# Shaping a nanobody against AggB

AggB is the minor subunit of aggregative adherence fimbria I from Escherichia. The site examined here combined a patch of strands, bearing an arginine, with loops offering serines and hydrophobic side chains.

Target sequence: MNKRILAAVSSTLIIALSGVSQAAELALYPQHNKGGNLVDGVRIAKGRIVCRDAHSGFRIWMNAQKAGERSEYIIKGRTKNQHEIRVRLGGDGWSPSVFKEQYGMARSGTEEGVIFDVLLDGDQYVAPDEYVFSVRGLCL

Starting nanobody: DVQLQASGGGSVQAGGSLRLSCVASQNIFIFHAMGWYRQVPGSQRERVALIEFVETDYAGSVEGRFTISRDNAKNSIYLQMNNLKPEDSAVYYCRAESDRSYWGQGTQVTVSS

Modelled complex:
């Protein structure tokens, strides 16, 4: 099951809960979310995907506007639609899925839980606002 | 470093079958995806079949005739090719994907009318 995860860039962190799903449990932990001029690769949040049943890998993606060829996304600010943040999913061991329609990241492994990152995608000014991140996952 | 060896190519009459094999030099469970591509001289390599974990996908021109499979115990993937047609003639390459892409040497498939 996937849960919507809220992160506010310029205000108090809002920690969204990840739910239990048939395939995966996910959680996001905001890292640093002040607005302003941010550089490519700044970690907006860390996530964890947990697979309790037998598996050989993991897949993650966002339910959000797609911004590129792979796991890049545009998230609109909740207070003003002109406020945007462009992010990507990443972290050690993650690679783009070879199925382009998945538009997400894959990682091999039998570990019960692994971490992933939500990273700023490119240098950008991020206006103060509340940006809601919805990360989904599957245990495979 | 990762080595992929493709084999099983050859010549066959139209309607015939071939089974390609690709053996990796290390355990293939580290690859989230593997697959088969083919290339006719003067053209780009085209995707034939992919397997990512337990999910598979095929090019439309081969769907229903070709089957990709994965055997982790033998560090191998296979391509079972049935009802072969002259347009299936090409050099076939295997690919493995993890933090980067790895390619094997090609194996020639030739289908006669």
């Amino acid at each position: 099951m996937n849960k919507r995860i809220l992160a506010a860039v310029s205000s108090t962190l809002i920690i969204a809960l990840s739910g239990v799903s048939q395939a995966a449990e996910l959680a996001l932990y905001p890292q640093h979310n002040k607005g302003g001029n941010l550089v490519d690769g700044v970690r907006i949040a860390k996530g964890r995907i947990v697979c309790r049943d037998a598996h050989s890998g993991f897949r993650i993606w966002m339910n959000a506007q797609k911004a590129g060829e792979r796991s890049e996304y545009i998230i609109k600010g909740r207070t003003k639609n002109q406020h945007e943040i462009r992010v990507r999913l990443g972290g050690d061991g993650w690679s783009p899925s070879v199925f382009k329609e998945q538009y997400g990241m894959a990682r091999s492994g039998t570990e019960e839980g692994v971490i992933f990152d939500v990273l700023l995608d490119g240098d950008q000014y991020v206006a103060p606002d509340e940006y809601v991140f919805s990360v989904r996952g599957l245990c495979l | 470093d990762v080595q992929l060896q493709a084999s099983g190519g050859g010549s066959v009459q139209a309607g015939g079958s071939l089974r390609l094999s690709c053996v990796a030099s290390q355990n293939i469970f580290i690859f989230h995806a593997m697959g088969w591509y083919r290339q006719v001289p003067g053209s780009q390599r085209e995707r034939v079949a992919l397997i990512e974990f337990v999910e598979t996908d095929y090019a439309g021109s081969v769907e229903g005739r070709f089957t990709i499979s994965r055997d982790n115990a033998k560090n191998s993937i296979y391509l079972q090719m049935n009802n072969l047609k002259p347009e299936d003639s090409a050099v076939y390459y295997c690919r493995a994907e993890s933090d980067r892409s790895y390619w094997g040497q090609g194996t020639q498939v030739t289908v006669s009318s």

Numbering is sequential along each chain, without an antibody scheme. The nanobody's CDR1 met target Ala106 and Ser108, CDR2 reached Arg59, Val98 and Phe99, and CDR3 lay against Ser95 and Val98.

All structures and binding outcomes here were computed, not measured. Each design edited the baseline, the best nanobody so far.

## 1. Positions 30 and 99

The first design changed isoleucine 30 to proline and aspartate 99 to valine. The original residues grazed target Ser108 and Ser95, respectively. The pair was predicted to improve binding and became the baseline. Both positions gained backbone hydrogen bonds to those serines, perhaps because the loops sat better.

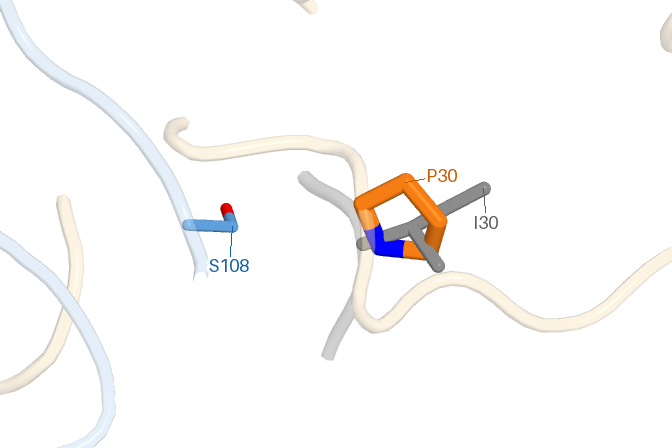
Isoleucine 30 (gray) to proline (orange), beside target Ser108 (blue). Here and below, any dashes link polar atoms that lie close in one sampled model; the description keeps to bonds found in a majority of the models.

## 2. Positions 29, 56 and 57

Next came phenylalanine 29 to asparagine, threonine 56 to arginine and aspartate 57 to alanine. The ring covered target Ser56 and Ser108 through Thr110; the others lay by Phe99. Predicted binding was essentially unchanged, and the baseline stayed. Binder Asn29 only brushed target Ser108, suggesting that the ring was dispensable.

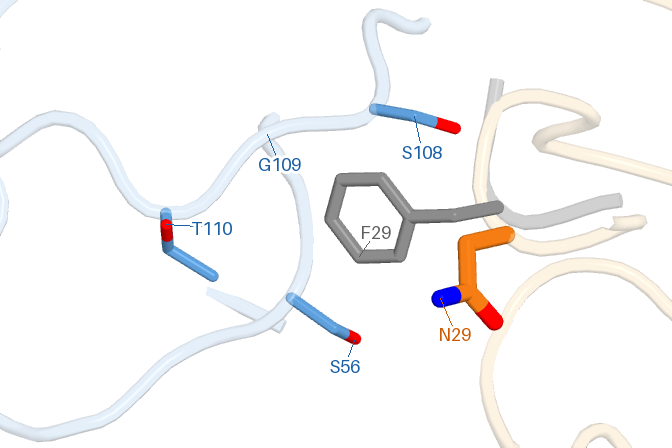
Phenylalanine 29 to asparagine, near target Ser56 and Ser108.

## 3. Positions 30 and 52

This design took proline 30 to glutamate and glutamate 52 to tryptophan. The proline's backbone bonded to target Ser108, while the glutamate salt-bridged Arg59 and hydrogen-bonded to Ser97 and the Val98 backbone. The edits were predicted to impair binding severely, leaving no reliable pose. Losing that carboxylate's network was a plausible cause.

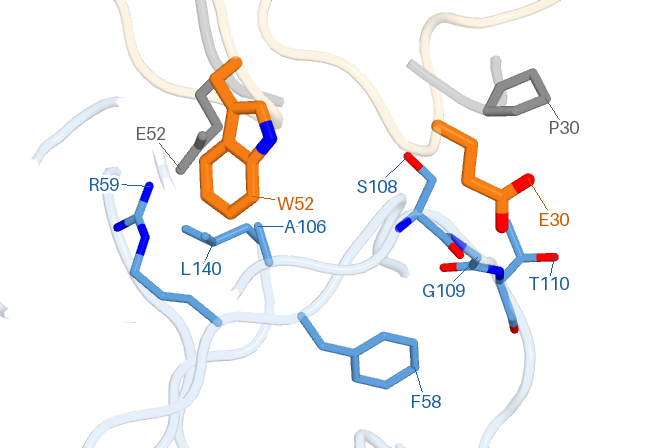
Glutamate 52 to tryptophan and proline 30 to glutamate, overlaid on the earlier pose near target Arg59 and Ser108.

## 4. Positions 30, 53 and 97

The edits were proline 30 to serine, phenylalanine 53 to arginine and glutamate 97 to histidine. The proline met target Ser108, the glutamate Val98, and the ring Ser56, Gly57, Ala106 through Ser108, and Leu140. Together they were predicted to impair binding greatly. Placement became uncertain, possibly because arginine substituted poorly for the ring.

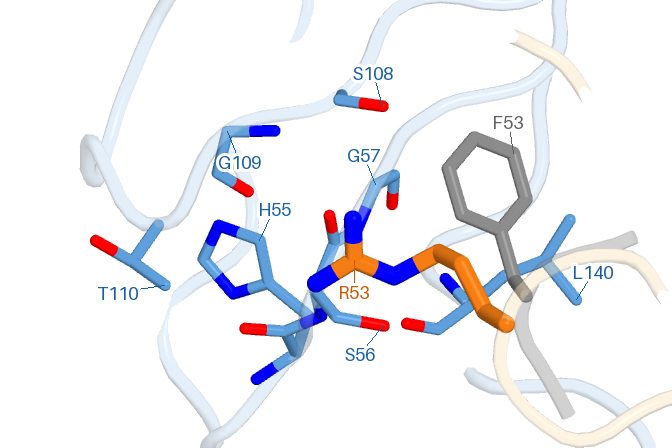
Phenylalanine 53 to arginine, overlaid on the earlier pose near target Gly57 and Leu140.

## 5. Positions 29, 97 and 99

Phenylalanine 29, glutamate 97 and valine 99 all went to leucine. Their respective target partners included Ser108, Val98 and Ser95. This was predicted to impair binding sharply. No dependable complex emerged, and the earlier contacts did not explain why.

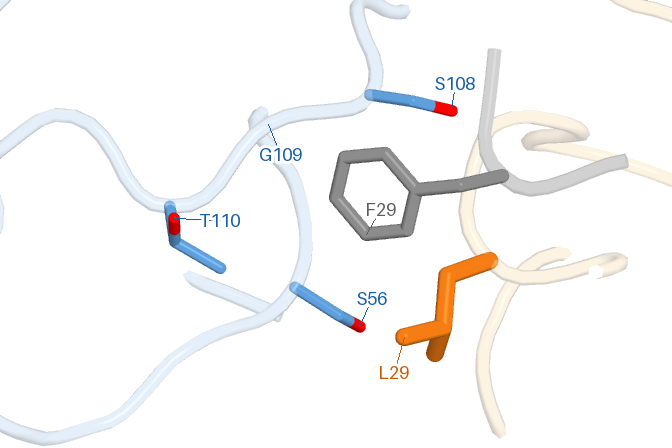
Phenylalanine 29 to leucine, near target Ser108 and Thr110.

## 6. Positions 33, 52 and 97

Residues touching target Val98 changed together: alanine 33 to methionine, glutamate 52 to histidine and glutamate 97 to tyrosine. The combination was predicted to impair binding heavily. The pose was unresolved, but crowding around target Val98 and losing the Arg59 salt bridge could both have contributed.

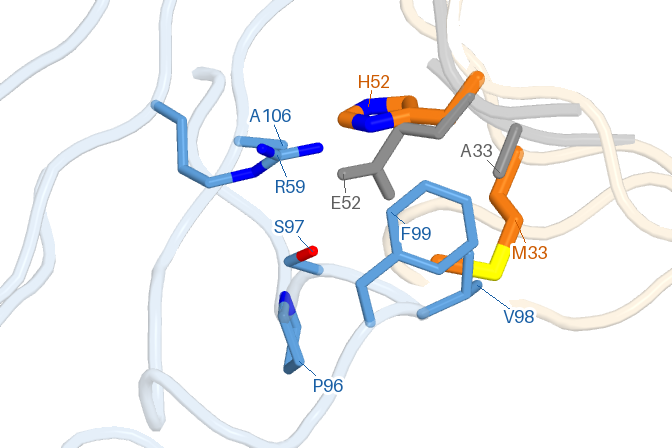
Glutamate 52 to histidine and alanine 33 to methionine, overlaid on the earlier pose near target Arg59 and Val98.

## 7. Positions 31, 33 and 55

This design changed phenylalanine 31 to leucine, alanine 33 to threonine and glutamate 55 to arginine. The originals respectively grazed target Ser108, rested on Val98 and salt-bridged Arg59. The edits were predicted to impair binding. Binder Arg55 reached target Leu138 but lay close to Arg59, suggesting charge repulsion. Binder Glu52 also lost its hydrogen bond to the target's Val98 backbone.

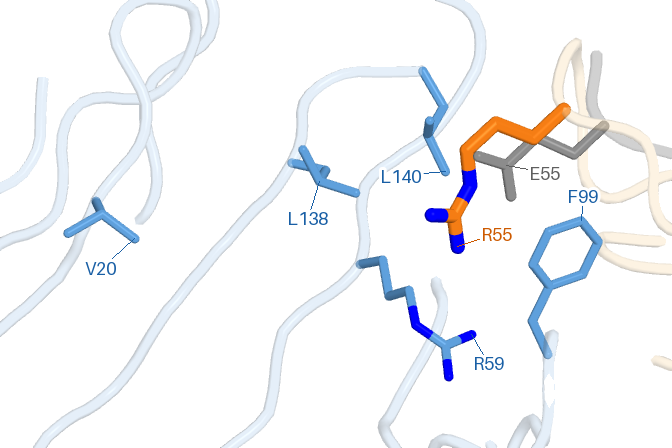
Glutamate 55 to arginine, near target Arg59, Phe99 and Leu138.

## 8. Positions 32, 50 and 53

Here histidine 32 went to phenylalanine, leucine 50 to tyrosine and phenylalanine 53 to threonine. The histidine hydrogen-bonded to the target's Pro96 backbone, the leucine touched Val98 and Phe99, and the ring covered the strands. The changes were predicted to impair binding severely. No convincing pose remained, perhaps reflecting lost hydrogen bonding and aromatic packing.

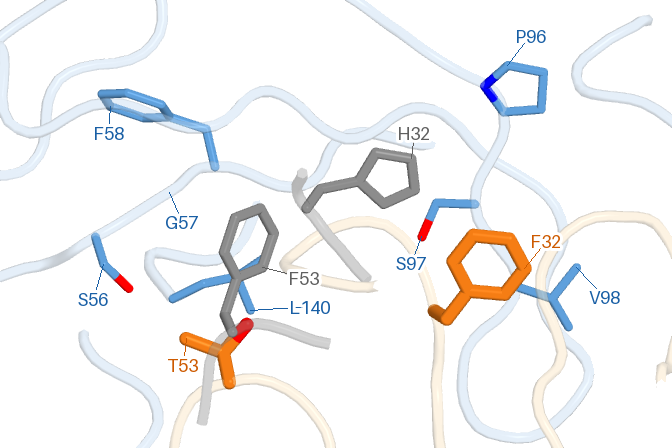
Phenylalanine 53 to threonine and histidine 32 to phenylalanine, near target Gly57 and Pro96.

## 9. Positions 50, 98 and 99

Leucine 50 to asparagine accompanied serine 98 to isoleucine and valine 99 to arginine. The leucine contacted target Val98 and Phe99; the others made backbone hydrogen bonds to Ser95. These edits were predicted to impair binding greatly. The nanobody lacked a clear placement, possibly through lost hydrophobic contact or a bulkier CDR3.

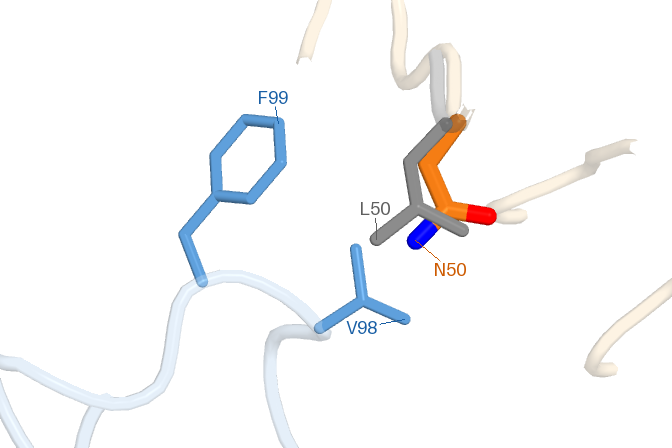
Leucine 50 to asparagine, overlaid on the earlier pose near target Val98 and Phe99.

## 10. Positions 29 and 53

Phenylalanine 29 to proline and phenylalanine 53 to leucine replaced rings that both touched target Ser56 and Ser108. The pair was predicted to impair binding sharply, with no trustworthy pose. Proline may have distorted CDR1, or leucine may have lacked the ring's breadth.

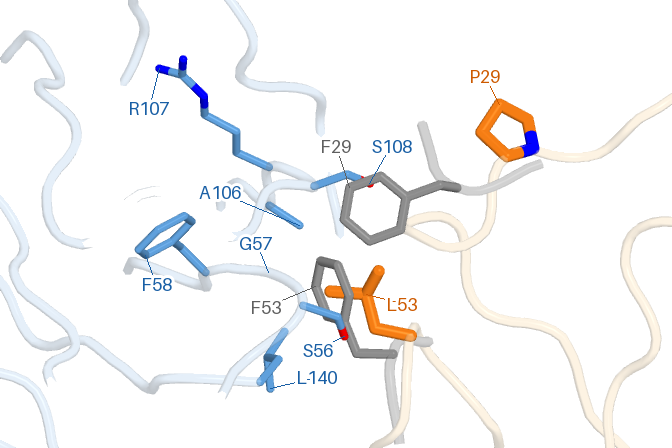
Phenylalanine 53 to leucine and phenylalanine 29 to proline, near target Ser56 and Ser108.

## 11. Positions 29, 97 and 98

The edits were phenylalanine 29 to serine, glutamate 97 to valine and serine 98 to glycine. Their target partners included Ser108, Val98 and Ser95, respectively. The set was predicted to improve binding greatly and became the baseline. Binder Ser29 and Gly98 kept the backbone hydrogen bonds, and binder Val97 still touched target Val98. Binder Val99 gained packing against target Gly93. Removing a charge beside a hydrophobic residue, or glycine's flexibility, may have helped CDR3 settle.

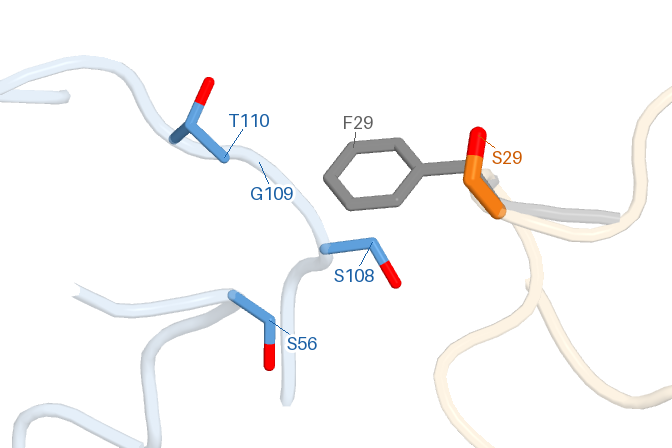
Phenylalanine 29 to serine, near target Ser56 and Ser108.

## 12. Positions 30 and 99

Proline 30 to threonine and valine 99 to histidine altered residues contacting target Ser108 and Gly93. This was predicted to impair binding. Histidine kept the packing, but threonine lost the backbone hydrogen bond, suggesting that proline's rigidity had helped position CDR1.

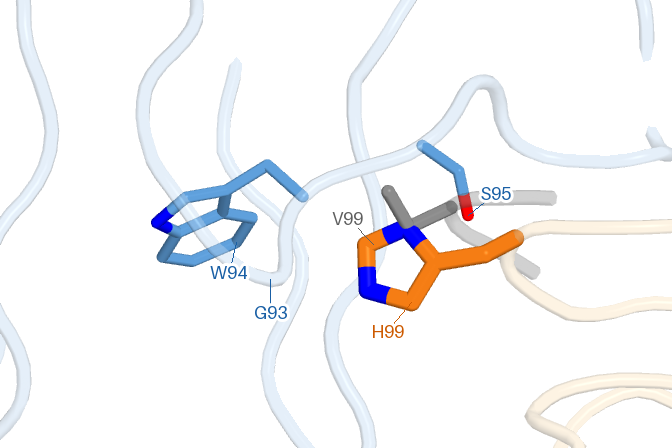
Valine 99 to histidine, near target Gly93, Trp94 and Ser95.

## 13. Positions 32, 50 and 53

Histidine 32 and leucine 50 went to phenylalanine, and phenylalanine 53 to histidine. In this baseline they respectively hydrogen-bonded to target Ser95, touched Val98 and Phe99, and covered the strands. The edits were predicted to impair binding heavily. Without a credible pose, one could only infer that polar and nonpolar rings were not interchangeable here, or that position 50 was crowded.

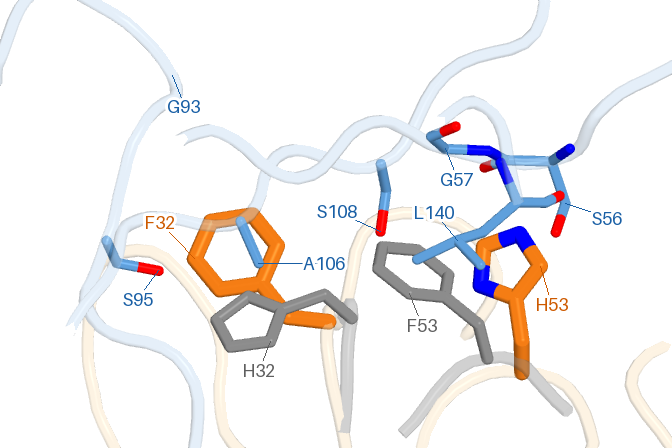
Phenylalanine 53 to histidine and histidine 32 to phenylalanine, overlaid on the earlier pose near target Ser95 and Ala106.

## 14. Positions 29, 53 and 98

Next came serine 29 to alanine, phenylalanine 53 to glutamate and glycine 98 to valine. The ring lay across the strands, while the others' backbones bonded to target Ser108 and Ser95. The combination was predicted to impair binding severely. The complex was poorly defined, perhaps because a charge replaced the ring or valine constrained CDR3.

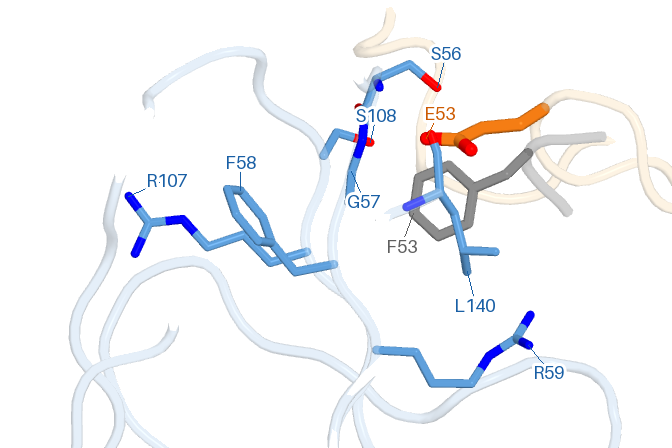
Phenylalanine 53 to glutamate, overlaid on the earlier pose near target Gly57 and Arg107.

## 15. Positions 53, 54 and 55

This design changed phenylalanine 53 to tryptophan, valine 54 to glycine and glutamate 55 to aspartate. The ring covered the strands, the valine had no persistent contact, and the glutamate paired with target Arg59. The edits were predicted to improve binding and were carried forward. Binder Trp53 hydrogen-bonded to target Ser56 and leaned on Arg59. Binder Asp55 kept the salt bridge and Glu52 added a backbone hydrogen bond to that arginine, although binder Leu50 lost contact with target Phe99. Tryptophan's broad ring and hydrogen-bond donor plausibly suited this partly polar surface, but its effect was not isolated.

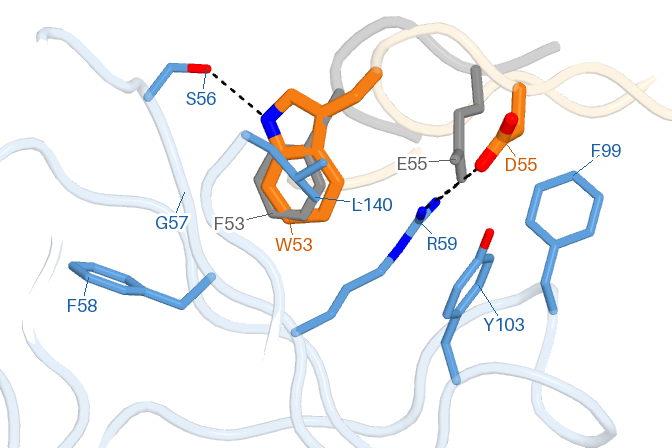
Phenylalanine 53 to tryptophan and glutamate 55 to aspartate, near target Ser56 and Arg59.

## 16. Positions 29, 32 and 55

Serine 29 to lysine joined histidine 32 to asparagine and aspartate 55 to serine. The originals bonded to target Ser108, Ser95 and Arg59, respectively. The changes were predicted to impair binding greatly. No firm pose emerged; losing the salt bridge and the histidine's contacts may have contributed.

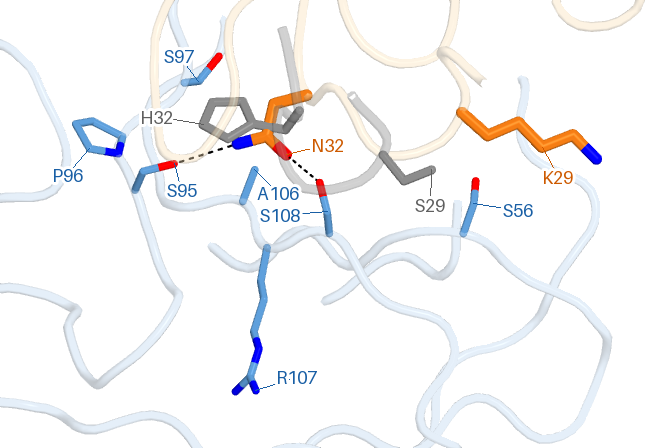
Histidine 32 to asparagine and serine 29 to lysine, near target Ser95 and Ser108.

## What AggB wants from a binder

Design 15, which retained the edits of designs 1 and 11, was best overall. It was predicted to bind far better than the start, with a confidently modelled interface.

Final sequence: DVQLQASGGGSVQAGGSLRLSCVASQNISPFHAMGWYRQVPGSQRERVALIEWGDTDYAGSVEGRFTISRDNAKNSIYLQMNNLKPEDSAVYYCRAVGVRSYWGQGTQVTVSS

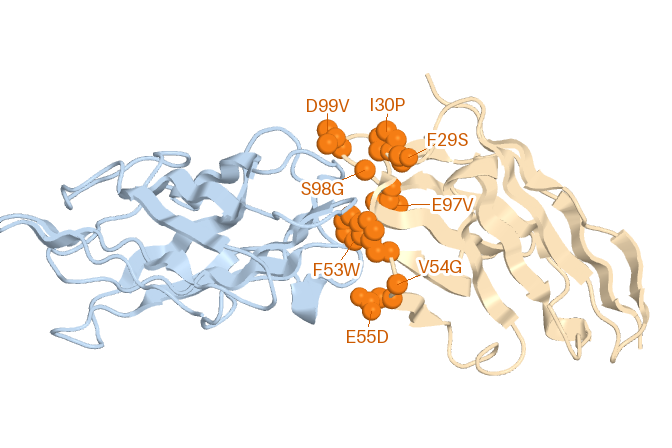
The final complex, with target pale blue, binder pale orange and changed side chains as orange spheres.

The predictions favored a CDR2 built around target Arg59, with acids at binder positions 52 and 55 and a large aromatic at 53. Binder Ala33 and Leu50 supplied modest hydrophobic side chains against target Val98. In CDR1, Ser29, Pro30 and His32 made backbone hydrogen bonds to target Ser108, with the histidine also reaching Ser95. The favored CDR3 carried uncharged Val97, Gly98 and Val99.

Since edits always came in groups, individual preferences remained inferences. The predictions disfavored designs that placed a positive charge beside target Arg59, replaced binder His32, Leu50 or Glu52, put smaller or charged residues at binder position 53, or added bulk at binder positions 33 and 98.